This site on the DUF985 domain-containing protein from Opitutae posed a mixed chemical problem. Aromatic rings and prolines lay among charged side chains and exposed backbone, so a binder had to cover greasy surface without stranding the polar groups beside it.

The target sequence was: MLWEQEVESSNLSVPTIFSSVTAEEVRDKLGLEPHPEGGWFRRTYQSEECLHLERGTRFAGTSIYYLLSGEENSVLHCLKSDEIFYYHLGCGLTLHLFDEVGYAKKSLGPDLFNGEEQQIIIEAGTTFAAEPSSRSSWCLISCSVCPGFEFEDFDWGDTHNLIMRFPEHEGLLDRLSKEPHHENS

The starting design, a 90-residue minibinder, was: DREQFEYTSEMFLELLKKAKTLRLIIMVLKRLMFYFKTVVDNEEFLKESEKLKKKYSKKFKKAEGDEKKMEKLIEKYRKEQKKILKKYFG

Predicted complex (target, then binder):
């Protein structure tokens, strides 16, 4: 029974094709560049329409490609606008969200019937970080920000304050407060 | 291209200004240097950028705990980095 389930769960046509594609090939194909928060990105959309908010003028929306691979993670941060994650390709992505209600763990990915979502909304003011669900693979997504992203809207997570509020998550918060890849030097 | 490079470089510097801890400042500086290595294969540009990073890493350490001094140092770094960028990328 176990060996039959293992064989039947295997789909060699699609996963094999994508699993042979490297994160470097995806990065090069899409022209992705390092993001200060971790991972790789490129802005692909910026609306022509503007909104006049109390905090300043913003494009109505902006979007990027975003890629995380291996042990890379986005470092804890928050935005003053809502952000929508859209799954595209690769393994799933694990999101760690912290807000006034508490900690939530969400899975972005292709497996709709096993607890993964293909679209996740992160509300403005939520502190969050993300990492590939598999350390041996990569995840490609799009992120849309509405109202559109400007540098003023970004803040790094206050890890010390988060650990005081969520002491049971201290290990996780410490790990998500830094980018482990390319820290040699 | 030039426009994309300038945007990404500015994002690094603006987000560096928001880093309130030495850990974040060092992390952003390391990633900025990594970004330059992936885009630019110009040995002299990279040497100048690395010297500037080392110079300011020491200054940031000495200014730790002084928020106003730290902000001024970050602005000085930004100005010097822009001069290096202009020298090599016009």
């Amino acid at each position: 029974m176990l060996w039959e389930q293992e064989v039947e769960s295997s789909n060699l046509s699609v996963p094999t094709i994508f699993s042979s594609v490297t994160a470097e090939e995806v990065r090069d194909k899409l022209g992705l560049e390092p993001h200060p928060e971790g991972g790789w990105f490129r802005r692909t959309y910026q609306s022509e329409e503007c909104l006049h908010l109390e905090r300043g003028t913003r494009f109505a929306g902006t979007s990027i490609y975003y890629l995380l691979s291996g042990e890379e993670n986005s470092v804890l941060h928050c935005l003053k606008s809502d952000e929508i994650f859209y799954y595209h390709l690769g393994c799933g992505l694990t999101l760690h969200l912290f807000d006034e209600v508490g900690y939530a763990k969400k899975s972005l990915g292709p497996d709709l019937f096993n607890g993964e979502e293909q679209q996740i909304i992160i509300e403005a003011g939520t502190t969050f970080a993300a990492e590939p669900s598999s350390r041996s693979s990569w995840c490609l997504i799009s992120c849309s920000v509405c109202p559109g992203f400007e540098f003023e809207d970004f803040d790094w997570g206050d890890t010390h304050n988060l650990i005081m509020r969520f002491p049971e998550h201290e290990g996780l918060l410490d790990r998500l407060s830094k980018e482990p890849h390319h820290e040699n030097s | 291209d030039r426009e994309q490079f300038e945007y990404t470089s500015e994002m690094f510097l603006e987000l560096l200004k928001k880093a309130k801890t030495l850990r974040l400042i060092i992390m952003v500086l390391k990633r900025l240097m990594f970004y330059f290595k992936t885009v630019v294969d110009n040995e002299e540009f990279l040497k100048e950028s690395e010297k500037l990073k080392k110079k300011y890493s020491k200054k940031f350490k000495k200014a730790e705990g002084d928020e106003k001094k730290m902000e001024k140092l970050i602005e000085k770094y930004r100005k010097e980095q822009k001069k290096i960028l202009k020298k090599y990328f016009g």

All structures and binding outcomes here were computed from models of the complex, and none was measured. Each variant was built on the working design, the best so far, and compared with it.

## Variant 1: position 19

A19->F was expected to reduce affinity sharply. Binder A19, in the loop between helices 1 and 2, had only grazed target W156. With phenylalanine there, no reliable binding arrangement emerged, perhaps because the ring disturbed the turn between the helices.

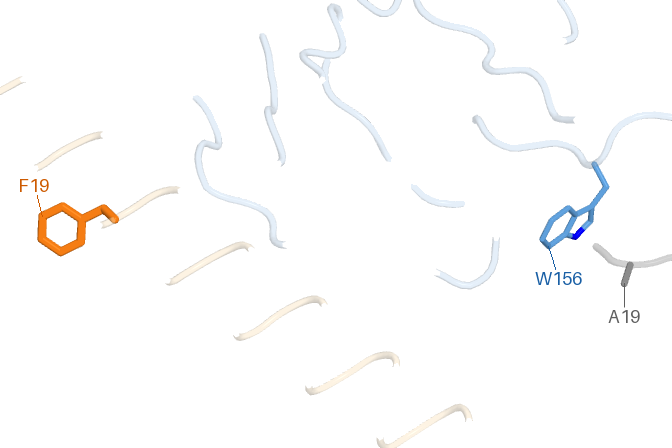
A19->F overlaid on the earlier pose near target W156, with the old side chain gray, the new one orange and target residues blue. These views use one predicted model apiece and draw its polar contacts as dashes; the discussion ignores those that don't recur across predictions.

## Variant 2: position 10

E10->S was predicted to be harmless. Serine rested against target F151 from helix 1 as glutamate had, although binder L15 lost touch with that ring. The contact apparently needed neither charge nor length. E10 stayed.

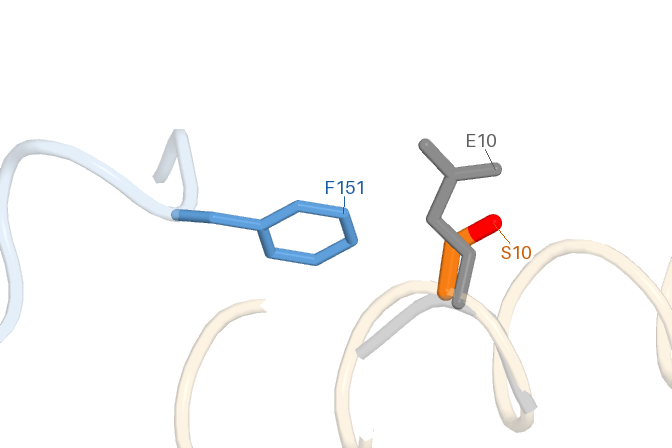
E10->S beside target F151.

## Variant 3: position 19

A19->G gave a far poorer predicted binder, with no dependable placement on the target. Losing a faint touch on target W156 hardly explained this. Glycine's flexibility may have loosened the loop.

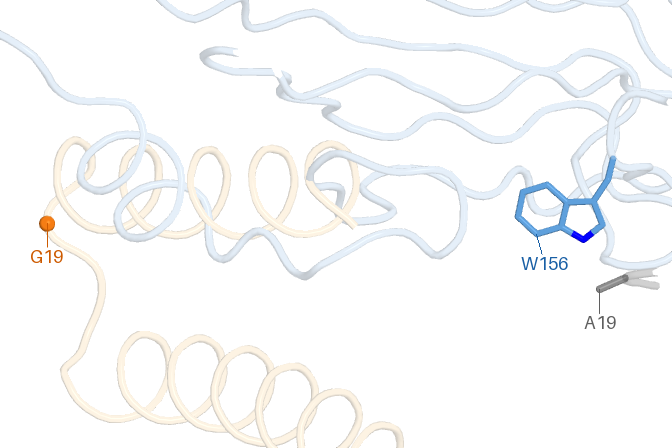
A19->G overlaid on the earlier pose near target W156.

## Variant 4: position 19

A19->D was predicted to be very harmful, and the complex was again uncertain. A bulkier, a smaller and a charged residue had all fared badly, suggesting that alanine's compact nonpolar side chain supported the binder's own shape.

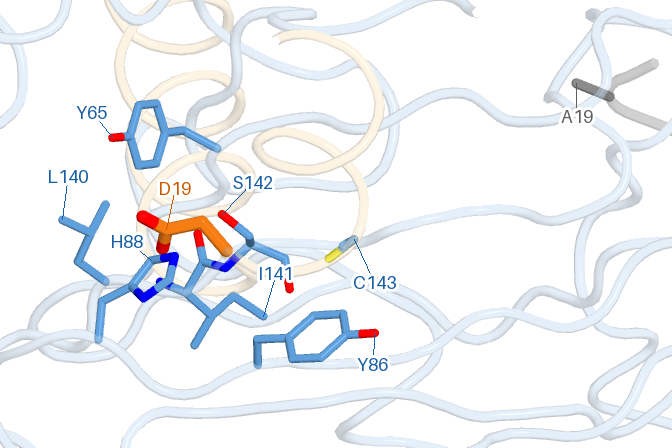
A19->D overlaid on the earlier pose, with target residues including Y65, Y86 and H88.

## Variant 5: position 11

M11->I was expected to enhance affinity and entered the working design. On helix 1, methionine had reached target H35, P36, F41, F149 and F151, whereas the shorter, branched isoleucine kept only P36, F41 and F151. Binder Q4 lost its hydrogen bond to the target G31 backbone, and binder K18 left target F154 and approached the like-charged K80. These contacts did not explain the gain.

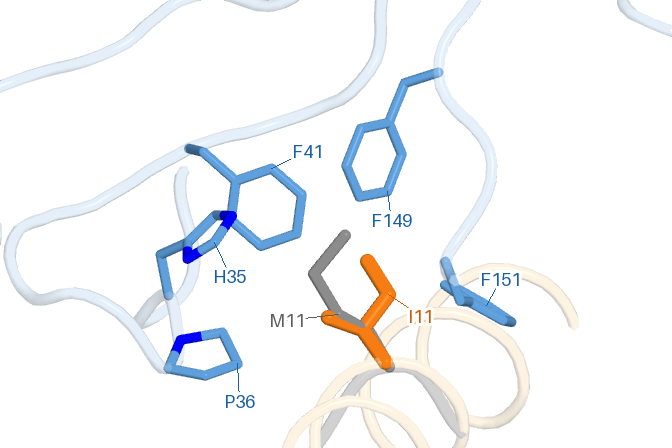
M11->I among target H35, P36, F41, F149 and F151.

## Variant 6: position 35

Y35->L made a better predicted binder and was carried forward alongside I11. Leucine on helix 2 kept tyrosine's packing against target E33 and P34 but gave up its hydrogen bond to E33. Binder Q4 also lost its bond to E33 while regaining the one to the G31 backbone, and binder K18 returned to target F154. A smaller nonpolar side chain may have let both helices settle more comfortably.

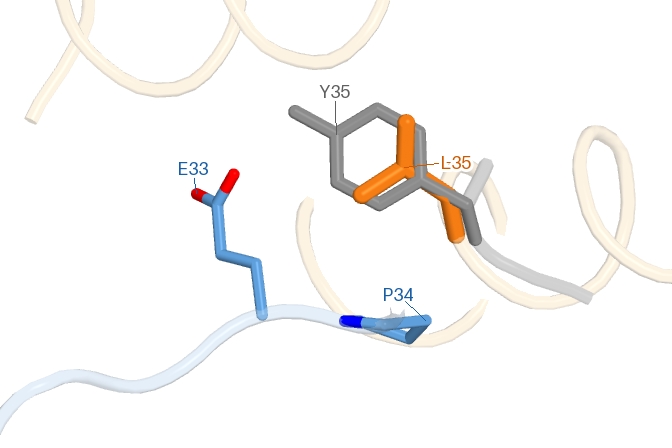
Y35->L beside target E33 and P34.

## Variant 7: position 23

R23->K left predicted affinity about the same. Arginine on helix 2 had formed a salt bridge with target D174 and leaned on K178. Lysine lost the bridge and put its positive charge near K178, apparently at little cost. R23 remained.

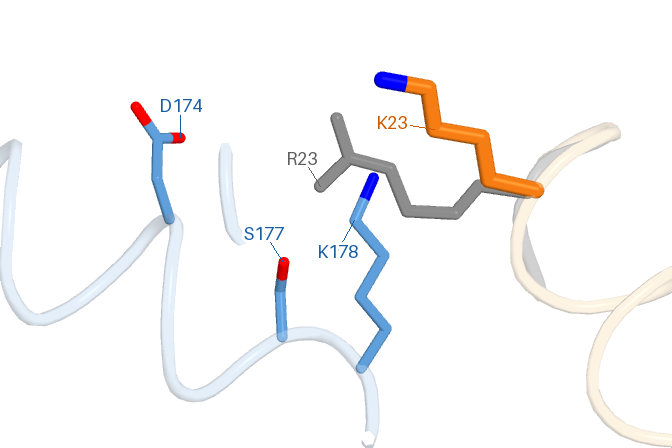
R23->K near target D174, S177 and K178.

## Variant 8: position 14

E14->W was expected to weaken binding greatly. Glutamate on helix 1 had lain against target F151, but the tryptophan variant could not be placed with confidence. Although aromatic rings often pair well, there may have been no room for an indole here.

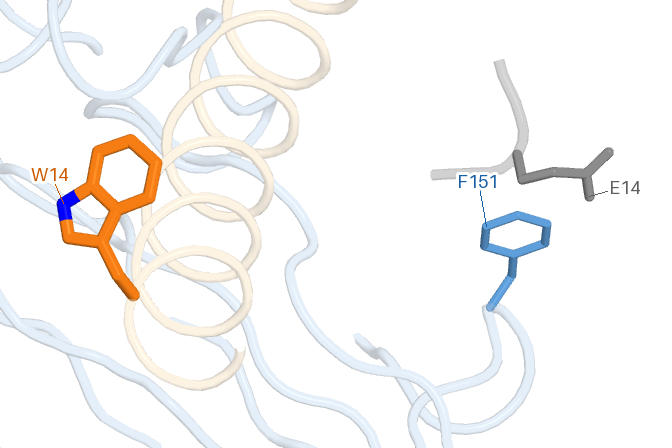
E14->W overlaid on the earlier pose near target F151.

## Variant 9: position 11

The reversal I11->M was predicted to be neutral. Methionine recovered target H35 and F149, and binder R23 gained contact with target S177. With L35 present, isoleucine's earlier advantage was no longer evident, so it may have been context-dependent. I11 was retained.

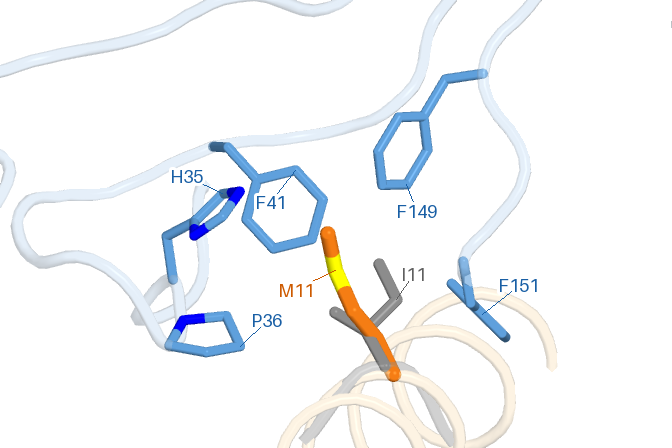
I11->M among target H35, P36, F41, F149 and F151.

## Variant 10: position 23

R23->S was neither a better nor a poorer predicted binder. Serine made no lasting target contact, giving up both D174 and K178. As with lysine, the salt bridge seemed dispensable, plausibly because water competes well for exposed charges. The working design kept R23.

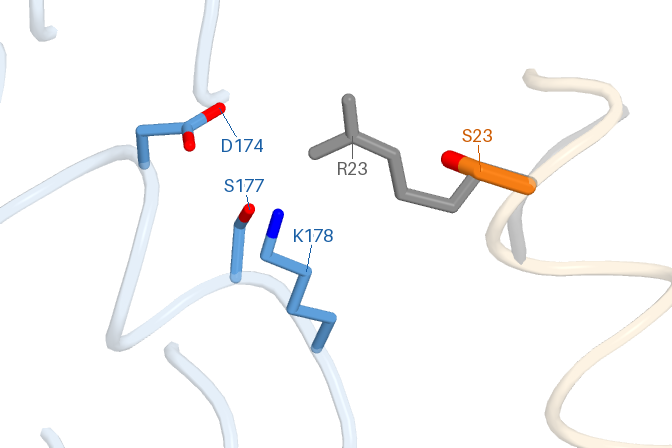
R23->S near target D174, S177 and K178.

## Variant 11: position 12

F12->T was predicted to do major harm. The ring on helix 1 had covered target P34, H35 and P36, while threonine reached only P36. The binder shifted, its Y7 losing packing against target R43 and F151 and its Q4 losing the bond to G31. Aromatic faces pack well on proline, and this one probably anchored the helix.

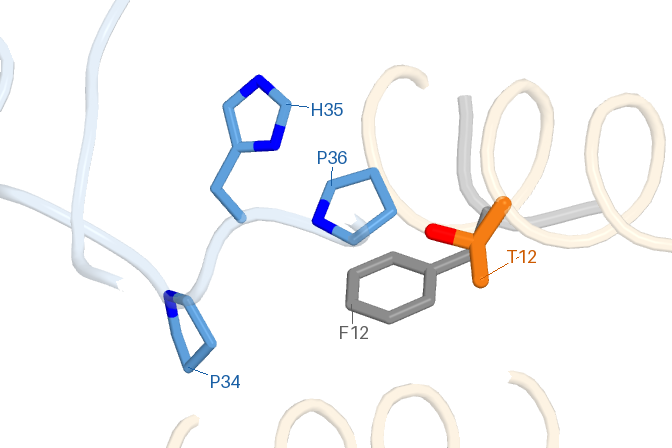
F12->T beside target P34, H35 and P36.

## Variant 12: position 81

Q81->M had no appreciable effect on predicted affinity and was not adopted. Neither side chain on helix 4 made steady contact with the target, so the added hydrophobicity had no partner there.

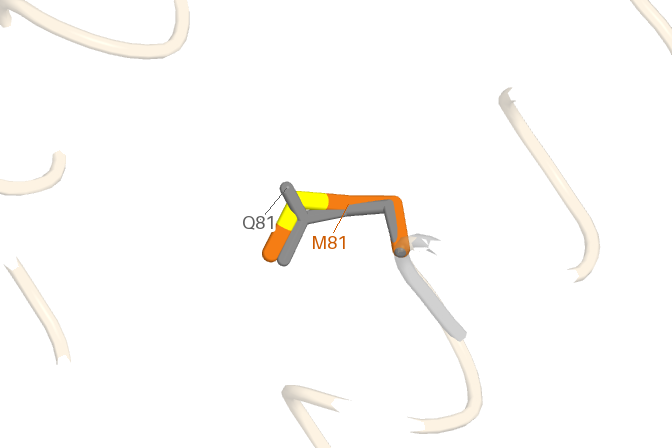
Q81->M, with no target residue close enough to be drawn.

## Variant 13: position 30

K30->E was predicted to be harmless despite reversing a charge. Lysine on helix 2 had only brushed target E179, and glutamate made no persistent contact. The position seemed too peripheral for its charge to matter, and K30 stayed.

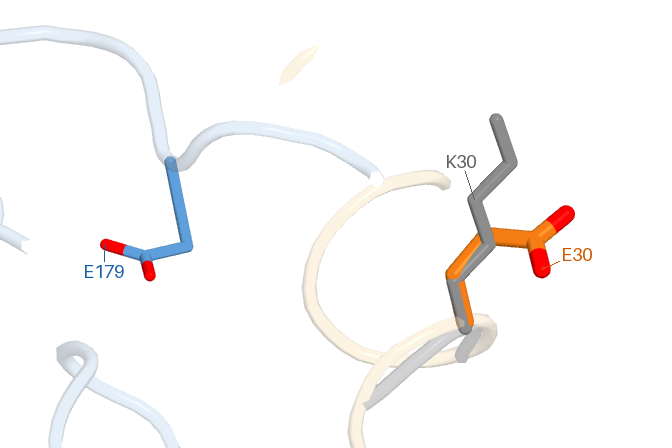
K30->E near target E179.

## Variant 14: position 10

E10->P produced a much poorer predicted binder, with no trustworthy pose. Serine had been tolerated against target F151, so losing glutamate was an unlikely cause. Proline lacks a backbone amide hydrogen and probably distorted helix 1, which carried much of the interface.

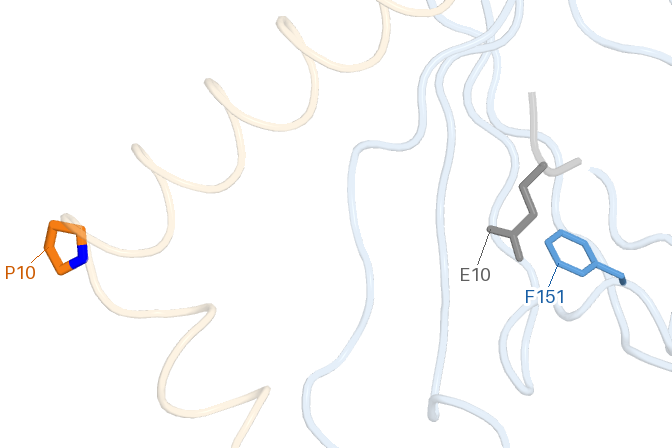
E10->P overlaid on the earlier pose near target F151.

## Variant 15: position 11

I11->V was expected to leave affinity essentially unchanged. Valine held target P36 and F151 but fell short of F41, while binder Y7 lost target F151 and binder K18 lost target F154. All three nonpolar residues tried here shared P36 and F151, which may have been enough. I11 remained.

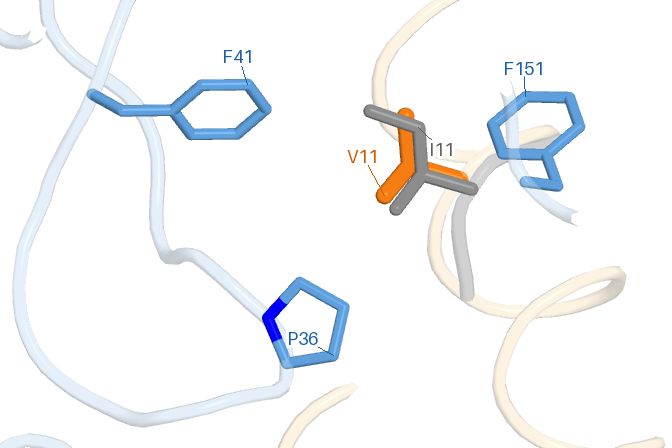
I11->V among target P36, F41 and F151.

## Variant 16: position 28

V28->F was expected to cut affinity severely. Valine on helix 2 had packed against target W156 alongside binder L15, L24 and M27. Phenylalanine yielded no credible complex, probably because it overfilled that cluster.

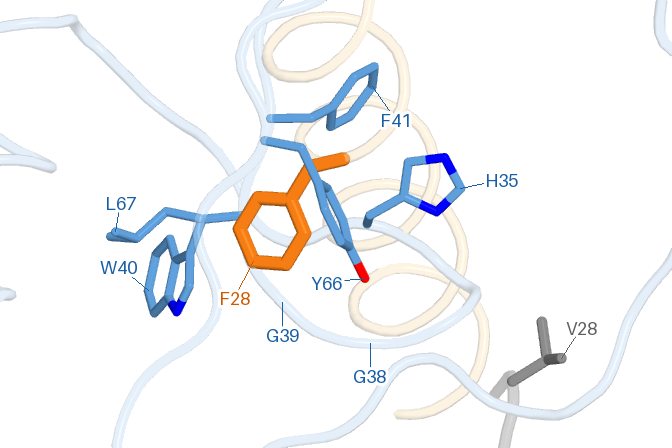
V28->F overlaid on the earlier pose, with target residues including H35, W40 and F41.

## Variant 17: position 31

R31->E was predicted to be harmful. From helix 2, arginine had hydrogen-bonded to the backbone of target H35 and G39 and lain against G38. Glutamate, unable to donate to backbone carbonyls, instead packed on target P180 and H181 and hydrogen-bonded to H181. Binder M27 also gained target P180, and binder Q4 bonded to the target F41 backbone, but these contacts apparently did not compensate.

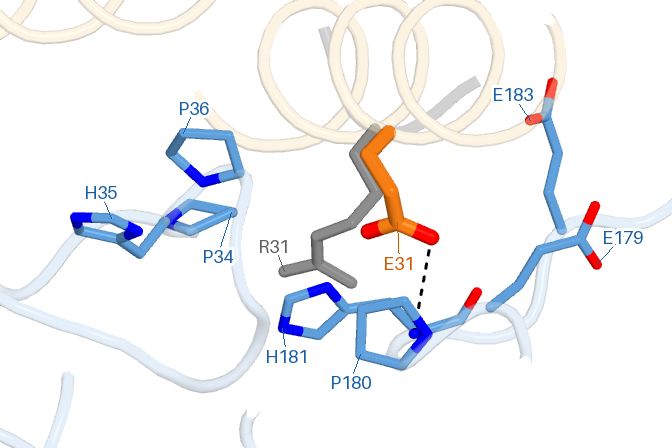
R31->E with target residues including H35, P36, P180 and H181.

## Variant 18: position 15

L15->A was predicted to bind about as well and was not kept. Alanine on helix 1 retained target P36 and W156, including the backbone hydrogen bond to W156, and exchanged F154 for F151. Binder K18 also gained target F151, while binder Y7 and E10 lost it and Y7 stopped packing on target R43. The preserved backbone bond may have mattered more than side-chain size.

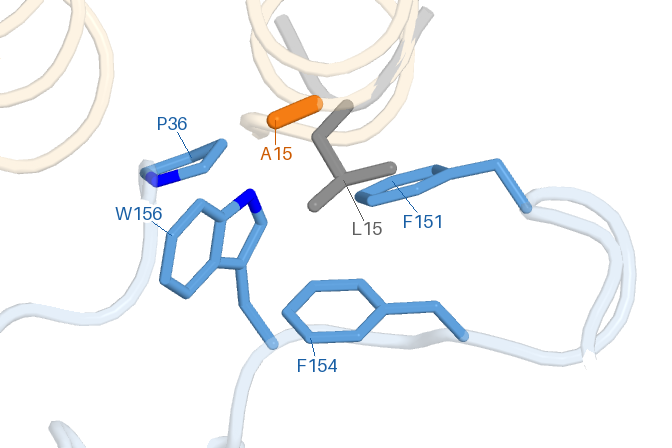
L15->A among target P36, F151, F154 and W156.

## What the predictions favored

The best design came from variant 6 and carried M11->I and Y35->L. It was a far better predicted binder than the start, with a confidently modelled interface.

Its sequence was: DREQFEYTSEIFLELLKKAKTLRLIIMVLKRLMFLFKTVVDNEEFLKESEKLKKKYSKKFKKAEGDEKKMEKLIEKYRKEQKKILKKYFG

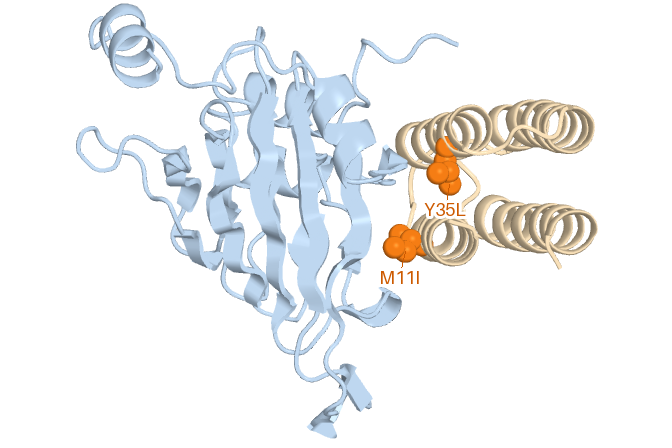
The final complex, with the target pale blue, the binder pale orange and side chains that differ from the start as orange spheres.

The predictions favored nonpolar cover for the target's prolines and aromatic rings. On the binder, that meant a broad ring at 12 over target P34 to P36, an aliphatic residue at 11 against P36 and F151, leucine rather than tyrosine at 35 beside E33 and P34, and a compact side chain at 28 against W156. Position 15 accepted leucine or alanine, both keeping the backbone bond to W156. The best-supported polar side chain was binder R31, bonding to the target backbone at H35 and G39. Binder Q4, Y7, T8, K18 and F34 also lined the interface but were never edited.

Binder positions 23, 30 and 81 tolerated the edits tried, and 10 accepted serine. The predictions argued against proline within helix 1, large rings at 14 or 28, a small polar residue at 12, an acid at 31, and every tested replacement for the loop alanine at 19.